# Designing a minibinder against a hydrogenase 2 maturation protease

A lone tyrosine stands out among the aliphatic and charged side chains of a largely helical site on the hydrogenase 2 maturation protease from Desulfotomaculaceae. This site is the target of a 73-residue minibinder. All structures and binding outcomes described here are computed predictions, not measurements.

Target sequence: MDQENSKKIFVIGVGNLLLGDEGIGIHLIQAMKKERLPRYVELVDGGTAGIDLLYWLEEADYAIIVDCVEAGAEPGAIFRVPGDELLIKSKGQLISLHDINLSEVLLLATKMNKLPPTIIFGIQPEAIGYQTELSPTLQNTLPRLMQLIKKEILKIFA

Starting design: VELDEDVDYTARFIFYDDGEVTIEVRPKDSDDPSDAITVPLNDDSEEARSLMRQVRRLRGRIRFIFDYRRRRQ

Co-folded model of the target and the binder:
Amino acid sequence: MDQENSKKIFVIGVGNLLLGDEGIGIHLIQAMKKERLPRYVELVDGGTAGIDLLYWLEEADYAIIVDCVEAGAEPGAIFRVPGDELLIKSKGQLISLHDINLSEVLLLATKMNKLPPTIIFGIQPEAIGYQTELSPTLQNTLPRLMQLIKKEILKIFA
Amino acid sequence: VELDEDVDYTARFIFYDDGEVTIEVRPKDSDDPSDAITVPLNDDSEEARSLMRQVRRLRGRIRFIFDYRRRRQ
Repeated sequence: MDQENSKKIFVIGVGNLLLGDEGIGIHLIQAMKKERLPRYVELVDGGTAGIDLLYWLEEADYAIIVDCVEAGAEPGAIFRVPGDELLIKSKGQLISLHDINLSEVLLLATKMNKLPPTIIFGIQPEAIGYQTELSPTLQNTLPRLMQLIKKEILKIFA
Repeated sequence: VELDEDVDYTARFIFYDDGEVTIEVRPKDSDDPSDAITVPLNDDSEEARSLMRQVRRLRGRIRFIFDYRRRRQ
């Protein structure tokens, strides 16, 4: 049997469904569950990124993480950042993750030598507040985000 | 050491400015220094792996803290 059965790509959405656009990562996971994906892709609802994120990263051969980011960009802008570059950019305050635990978990995984190759997709919010729906802007962004993630999945094995 | 599933713990991840990371696991209501378990995480020791498995298993009863410290020069 080929080597694809021994590799796992985790697509992990993090965020807070109760805070509008901060839930974009979770909404992405729910939308992608309706898609036909390769068997080596695991979709993970990561919630607000607790200690479980560390254990998913330890299990994964490749990780794609989706989160809301503050980068001073137009609402709905999509950023693609390697996981090791994210720690540098966050320290320089060029980009701020809305999920505070994500940076700490990435750092922890790095220090434990358990961080797989990782890409972060960050989405600039339009509206953060106590509501469960994405803003219209981020709802319109979701299909393009899904396409970019599917492209990323294919690049990992190309 | 084996963590008790009926006890509330605090798990503190301590990031030092020299790149070292340790975990300290302590019962919430204990002042006894000997009740704290402190393990370096950079070495990927069996002690660290065992403690982290227990922390994962009991995570619903654990308060997590990220702490940043400066080493004395």

At the start, the binder's helix meets that tyrosine, Tyr55, through Met52 and Arg56. Its strands lay Phe13, Phe15 and Phe64 over the target's Ile51, Leu107 and Leu108, while Phe66 and Tyr68 engage the target's Glu104. Each step makes one or more replacements in the working design, the best binder so far, and is judged against it.

## The helix at Tyr55 and the strand at Glu104

The first step, M52F, ranks worse. The binder's Met52 takes part in a backbone hydrogen bond with the target's Tyr55, and with phenylalanine there the binder cannot be placed reliably. A rigid ring may fit less easily than flexible methionine.

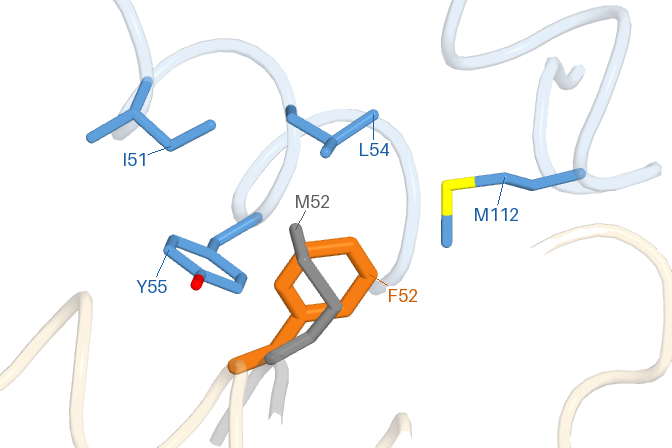
M52F near Ile51, Leu54, Tyr55 and Met112, with the old side chain in gray, the new in orange and these target residues in blue. Only one of the repeated predictions is pictured each time, with dashes for its possible hydrogen bonds; a bond that most other predictions lack is treated as absent in the text.

A small polar residue at the same position, M52N, is also expected to hurt. Asparagine keeps no lasting hold on the target, and new contacts elsewhere, including a salt bridge from binder Arg56 to target Glu58, do not compensate. Both results suggest a preference for a long, pliable, nonpolar side chain.

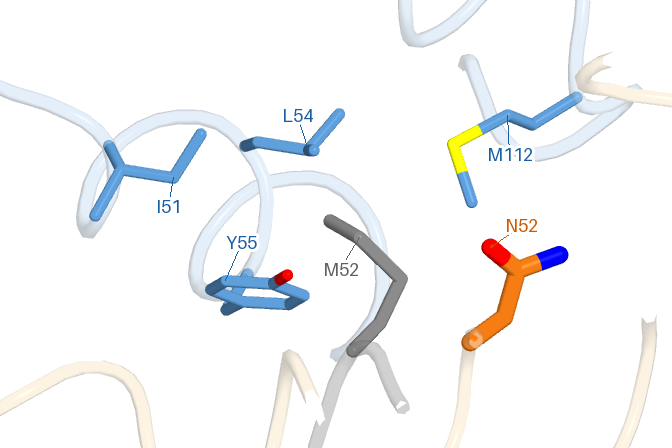
M52N with the target's Ile51, Leu54, Tyr55 and Met112.

On the fourth strand, F66H ranks far lower. The binder's Phe66 rests against the target's Glu104, whereas the histidine variant has no dependable binding arrangement. A smaller, more polar ring probably covers the glutamate's carbon chain less well.

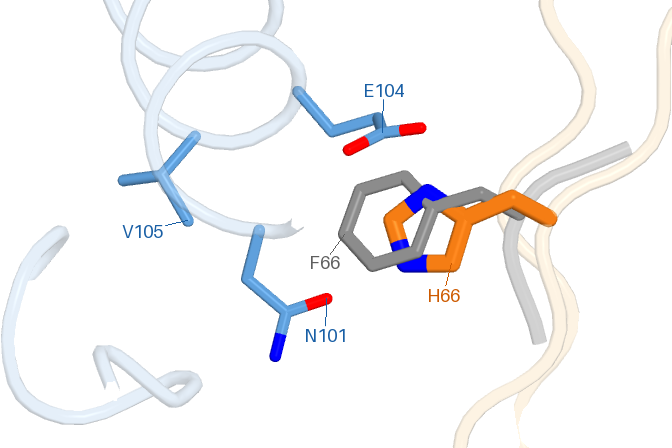
F66H laid onto the earlier design's pose, beside the target's Asn101, Glu104 and Val105.

F66L gives a poorer predicted binder. Leucine still lies against the target's Glu104, but the binder shifts, and its Arg56 gains a backbone hydrogen bond with the target's Tyr55. Hydrophobicity alone seems insufficient at position 66, where a broad, flat ring may help seat the binder.

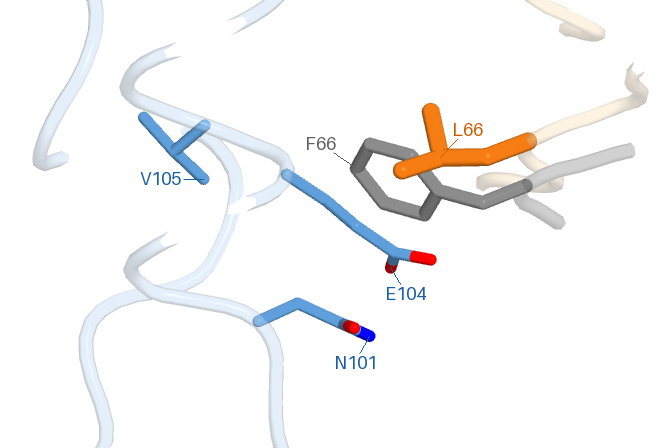
F66L with the target's Asn101, Glu104 and Val105.

Pairing M52F with R56W ranks worse. Both original helix residues contact the target's Tyr55, and with two bulky aromatics in their place the binder's position becomes uncertain. Since M52F does this alone, the tryptophan's own effect is unknown.

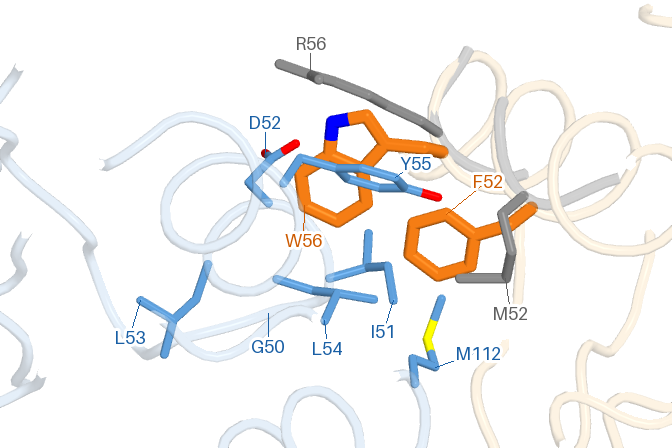
R56W and M52F laid onto the earlier design's pose, near target residues Gly50 to Tyr55 and Met112.

V55A leaves the ranking about the same. The binder's Val55 only grazes the target's Tyr55, so little appears to be lost when the shorter alanine gives up that contact. The replacement is not kept.

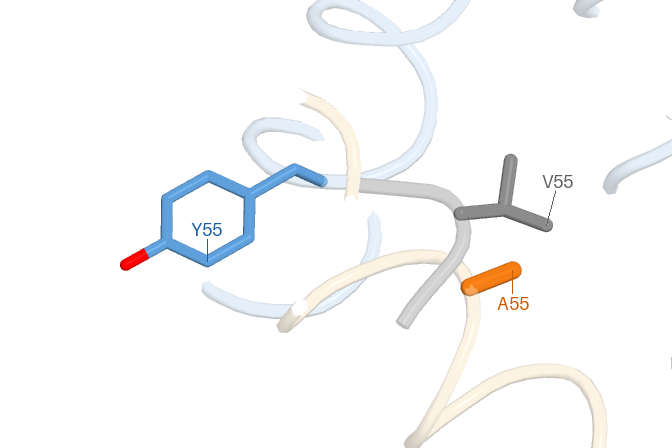
V55A beside the target's Tyr55.

## Around the target's Lys111 and Met112

Together, L41I and R53D rank about level with the working design and are set aside. The binder's loop residue Leu41 touches the target's Met112, while isoleucine also reaches Leu108 and Lys111. Aspartate loses the faint contact of binder Arg53 with target Tyr55. Elsewhere, binder Glu20 gains a salt bridge to target Lys111 and binder Met52 loses its hydrogen bond, so gains and losses may cancel.

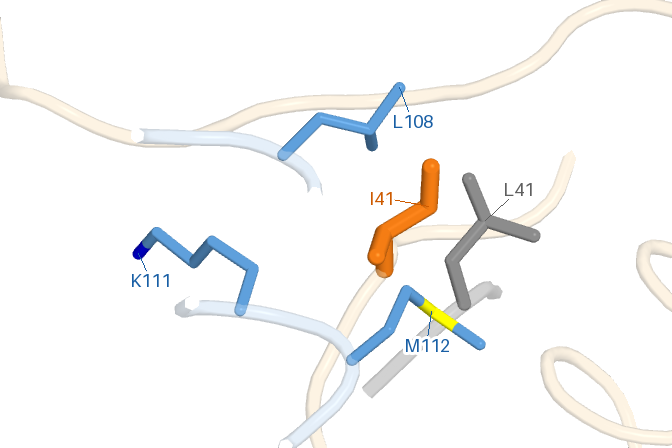
L41I with the target's Leu108, Lys111 and Met112.

G19R, on the second strand, ranks better and enters the working design. Like glycine, arginine only brushes the target's Lys111. The gains lie elsewhere: binder Asp18 forms a backbone hydrogen bond with that lysine, and binder Phe64 reaches the target's Ile100. Any benefit therefore seems indirect.

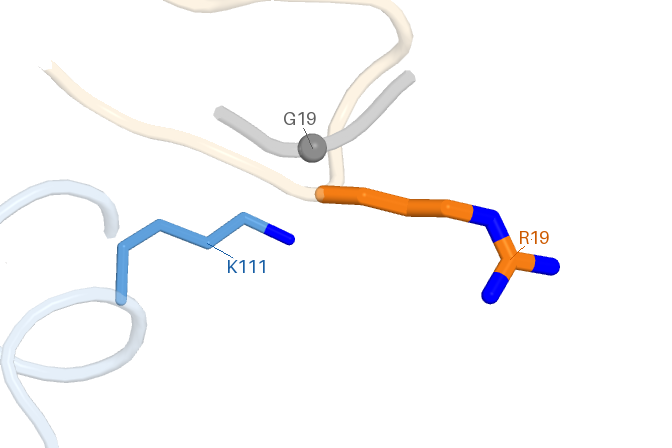
G19R beside the target's Lys111.

A48R with F66Y is expected to help, and both are carried forward. Where the binder's Ala48 has no steady partner, arginine lies along the target's Met112 and hydrogen-bonds to its backbone, despite nearing the positive Lys114. Binder Tyr66 keeps a ring against target Glu104, without the contacts phenylalanine makes at this stage with Ile100 and Leu108. Other losses include the salt bridge from binder Asp44 to target Lys114. The arginine's grip is a plausible gain, but neither replacement is tested alone.

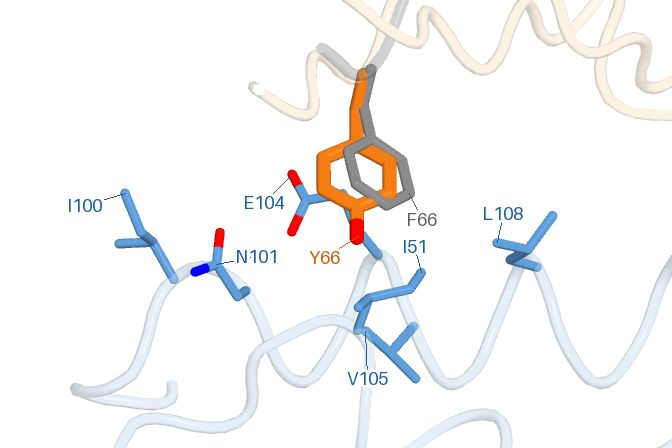
F66Y among the target's Ile51, Ile100, Glu104 and Leu108.

## The target's Ile51 and the binder's helix, loop and strands

R19K combined with R59V is expected to be a far weaker binder. Lysine preserves the charge at position 19 and its marginal contact with the target's Lys111. The binder's Arg59, however, lies against the target's Ile51 and Asp52 and forms a salt bridge with the latter, while valine scarcely reaches either. That loss of length and charge is the likelier cause.

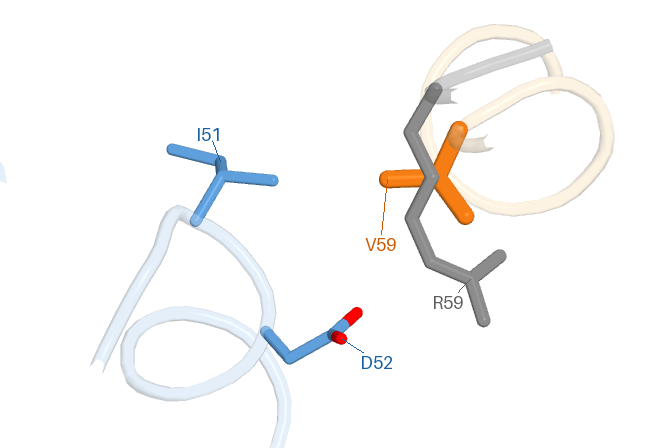
R59V with the target's Ile51 and Asp52.

The step combining L51I and I65R ranks higher, and both replacements join the working design. Neither binder position, one in the helix and one on the fourth strand, has a stable target contact before or after. The contacts do not explain this gain.

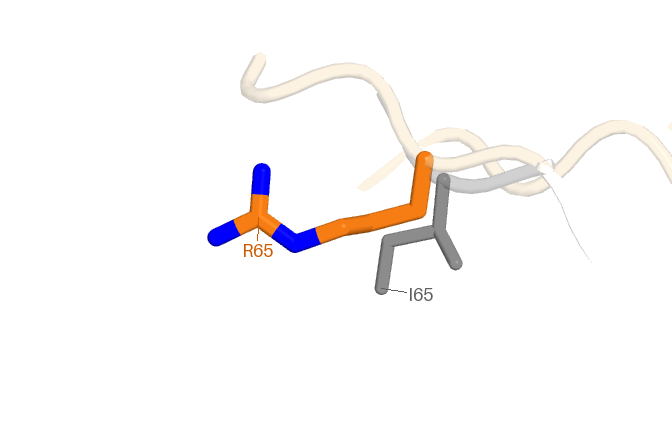
I65R, with no target residue near enough to be drawn.

R56L ranks far worse. The binder's Arg56 leans on the target's Tyr55 and shares a backbone hydrogen bond with it. Leucine meets the target's Ile51 instead, and the hydrogen bond from binder Met52 to the tyrosine also disappears. A new nonpolar contact apparently cannot replace the helix's hold on Tyr55.

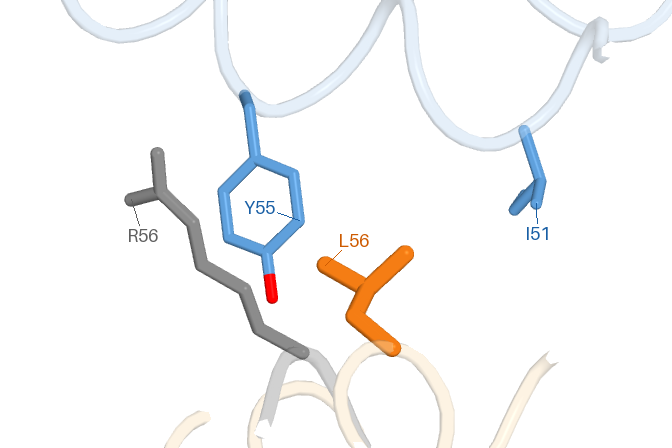
R56L with the target's Ile51 and Tyr55.

With F64L, the design is a poorer predicted binder. The ring of binder Phe64 covers the target's Ile51, which leucine hardly touches. Although binder Arg56 gains a salt bridge to target Asp52, the larger ring's hydrophobic contact seems to matter more.

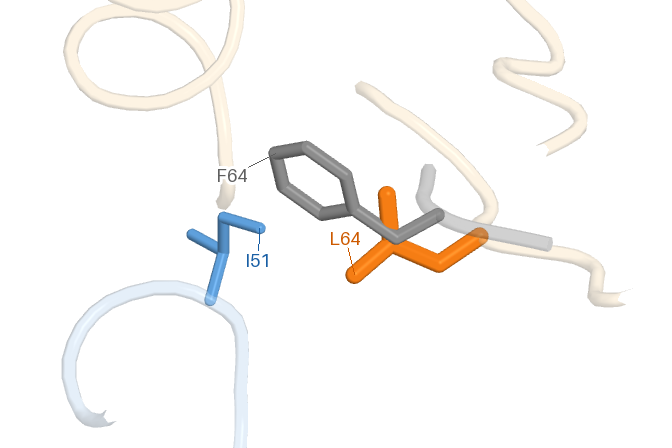
F64L beside the target's Ile51.

## The sheet from Glu104 to Lys111 of the target

D17E with R19G makes no appreciable difference to the ranking and is not adopted. Neither acid at binder position 17 engages the target, and glycine skims the target's Lys111 much as arginine does. Despite the earlier gain from G19R, arginine appears dispensable in this setting.

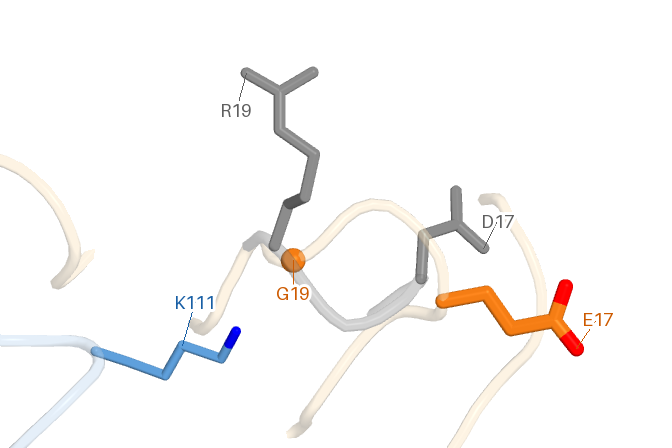
R19G and D17E near the target's Lys111.

V55I and Y66H together rank far lower. Isoleucine, like valine, stays at the fringe of the target's Tyr55. Histidine retains the tyrosine's contact with the target's Glu104 and even adds a hydrogen bond, so the contacts alone do not explain the drop. The earlier F66H result points to histidine as the probable cause.

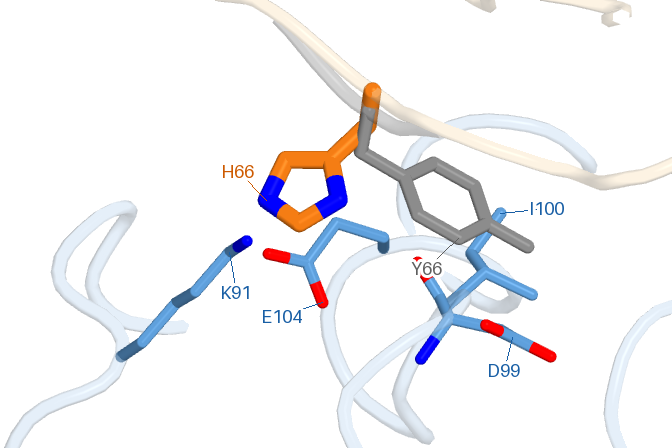
Y66H with the old binder laid onto the new pose, near the target's Lys91, Asp99, Ile100 and Glu104.

The pair M52L and Y66T is expected to hurt. Leucine keeps the backbone hydrogen bond with target Tyr55 and reaches target Met112, which binder Leu41 no longer contacts. Threonine touches the target's Ile100 and Glu104 and hydrogen-bonds to the glutamate. The effects cannot be separated, but a hydrogen bond again seems a poor substitute for a large ring at position 66.

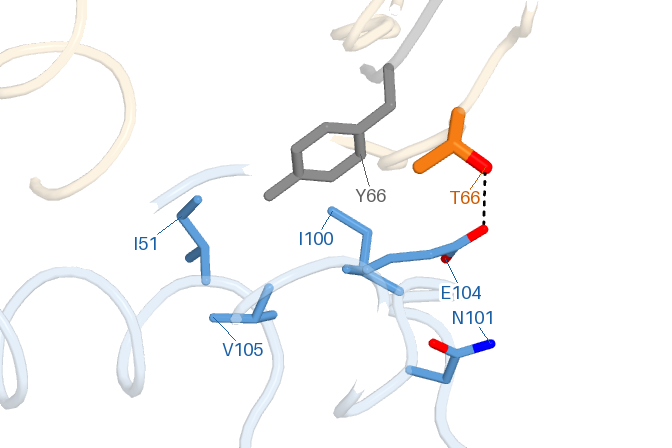
Y66T among the target's Ile51, Ile100, Asn101, Glu104 and Val105.

F15L alongside V55I yields a far poorer predicted binder. The binder's Phe15 spans the target's Leu107, Leu108 and Lys111. Leucine loses Leu108, and the hydrogen bond from binder Tyr68 to target Glu104 also goes. Isoleucine again only grazes target Tyr55, making the lost ring the likelier explanation, although V55I occurs in two steep drops and may contribute.

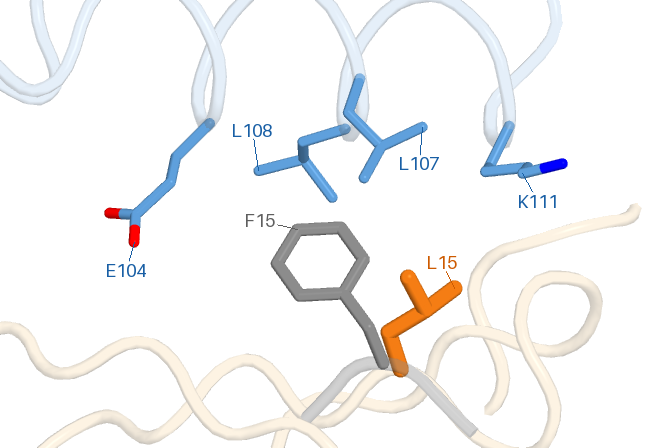
F15L with the target's Glu104, Leu107, Leu108 and Lys111.

V21E ranks far worse. The binder's Val21 sits against the target's Lys111, and although glutamate could in principle pair with lysine, the variant has no trustworthy placement. Valine probably covers the lysine's nonpolar stem, where burying a charge would be costly, and it also suits a strand better.

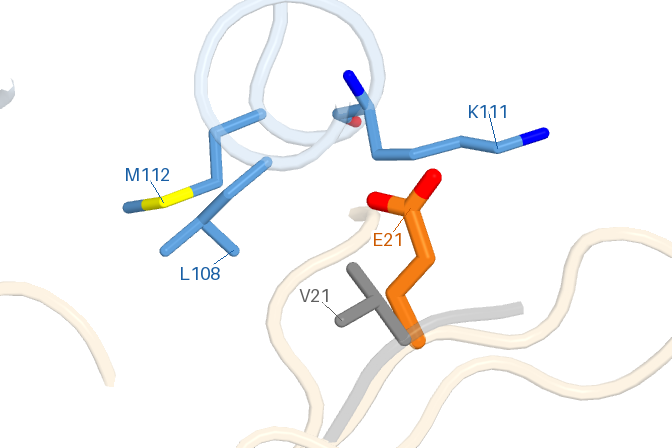
V21E laid onto the earlier design's pose, beside the target's Leu108, Lys111 and Met112.

## The interface as a whole

The best design carries G19R, A48R, L51I, I65R and F66Y. It ranks far higher than the starting design, and its interface is predicted with confidence.

Final design: VELDEDVDYTARFIFYDDREVTIEVRPKDSDDPSDAITVPLNDDSEERRSIMRQVRRLRGRIRFRYDYRRRRQ

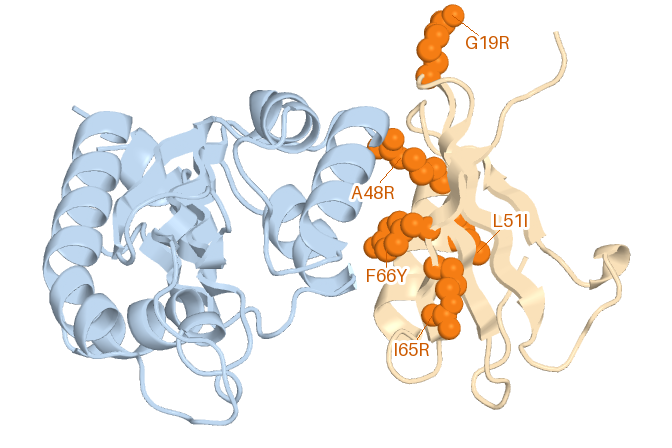
The final complex, with the target in pale blue, the binder in pale orange and side chains that differ from the start as orange spheres.

The predictions favor a sheet that presents large aromatic rings. Binder Phe13, Phe15 and Phe64 cover the target's Ile51, Leu107 and Leu108, while phenylalanine or tyrosine at position 66 lies against target Glu104, to which binder Tyr68 hydrogen-bonds. Nonpolar side chains at binder positions 21 and 41 meet the target's Lys111 and Met112. The roles of Phe13 and Tyr68 rest on modelled contacts alone, since neither is replaced.

Around this center, the predictions favor long, flexible binder side chains: Met52 and Arg56 at the target's Tyr55, Arg59 at its Asp52, and possibly Arg48 at its Met112 backbone. They disfavor shrinking the aromatic residues, exchanging Arg56 or Arg59 for shorter aliphatic ones, putting phenylalanine or asparagine at position 52, or placing an acid at position 21. An added hydrogen bond or salt bridge is not in itself expected to make a stronger binder when it costs close, well-shaped contact.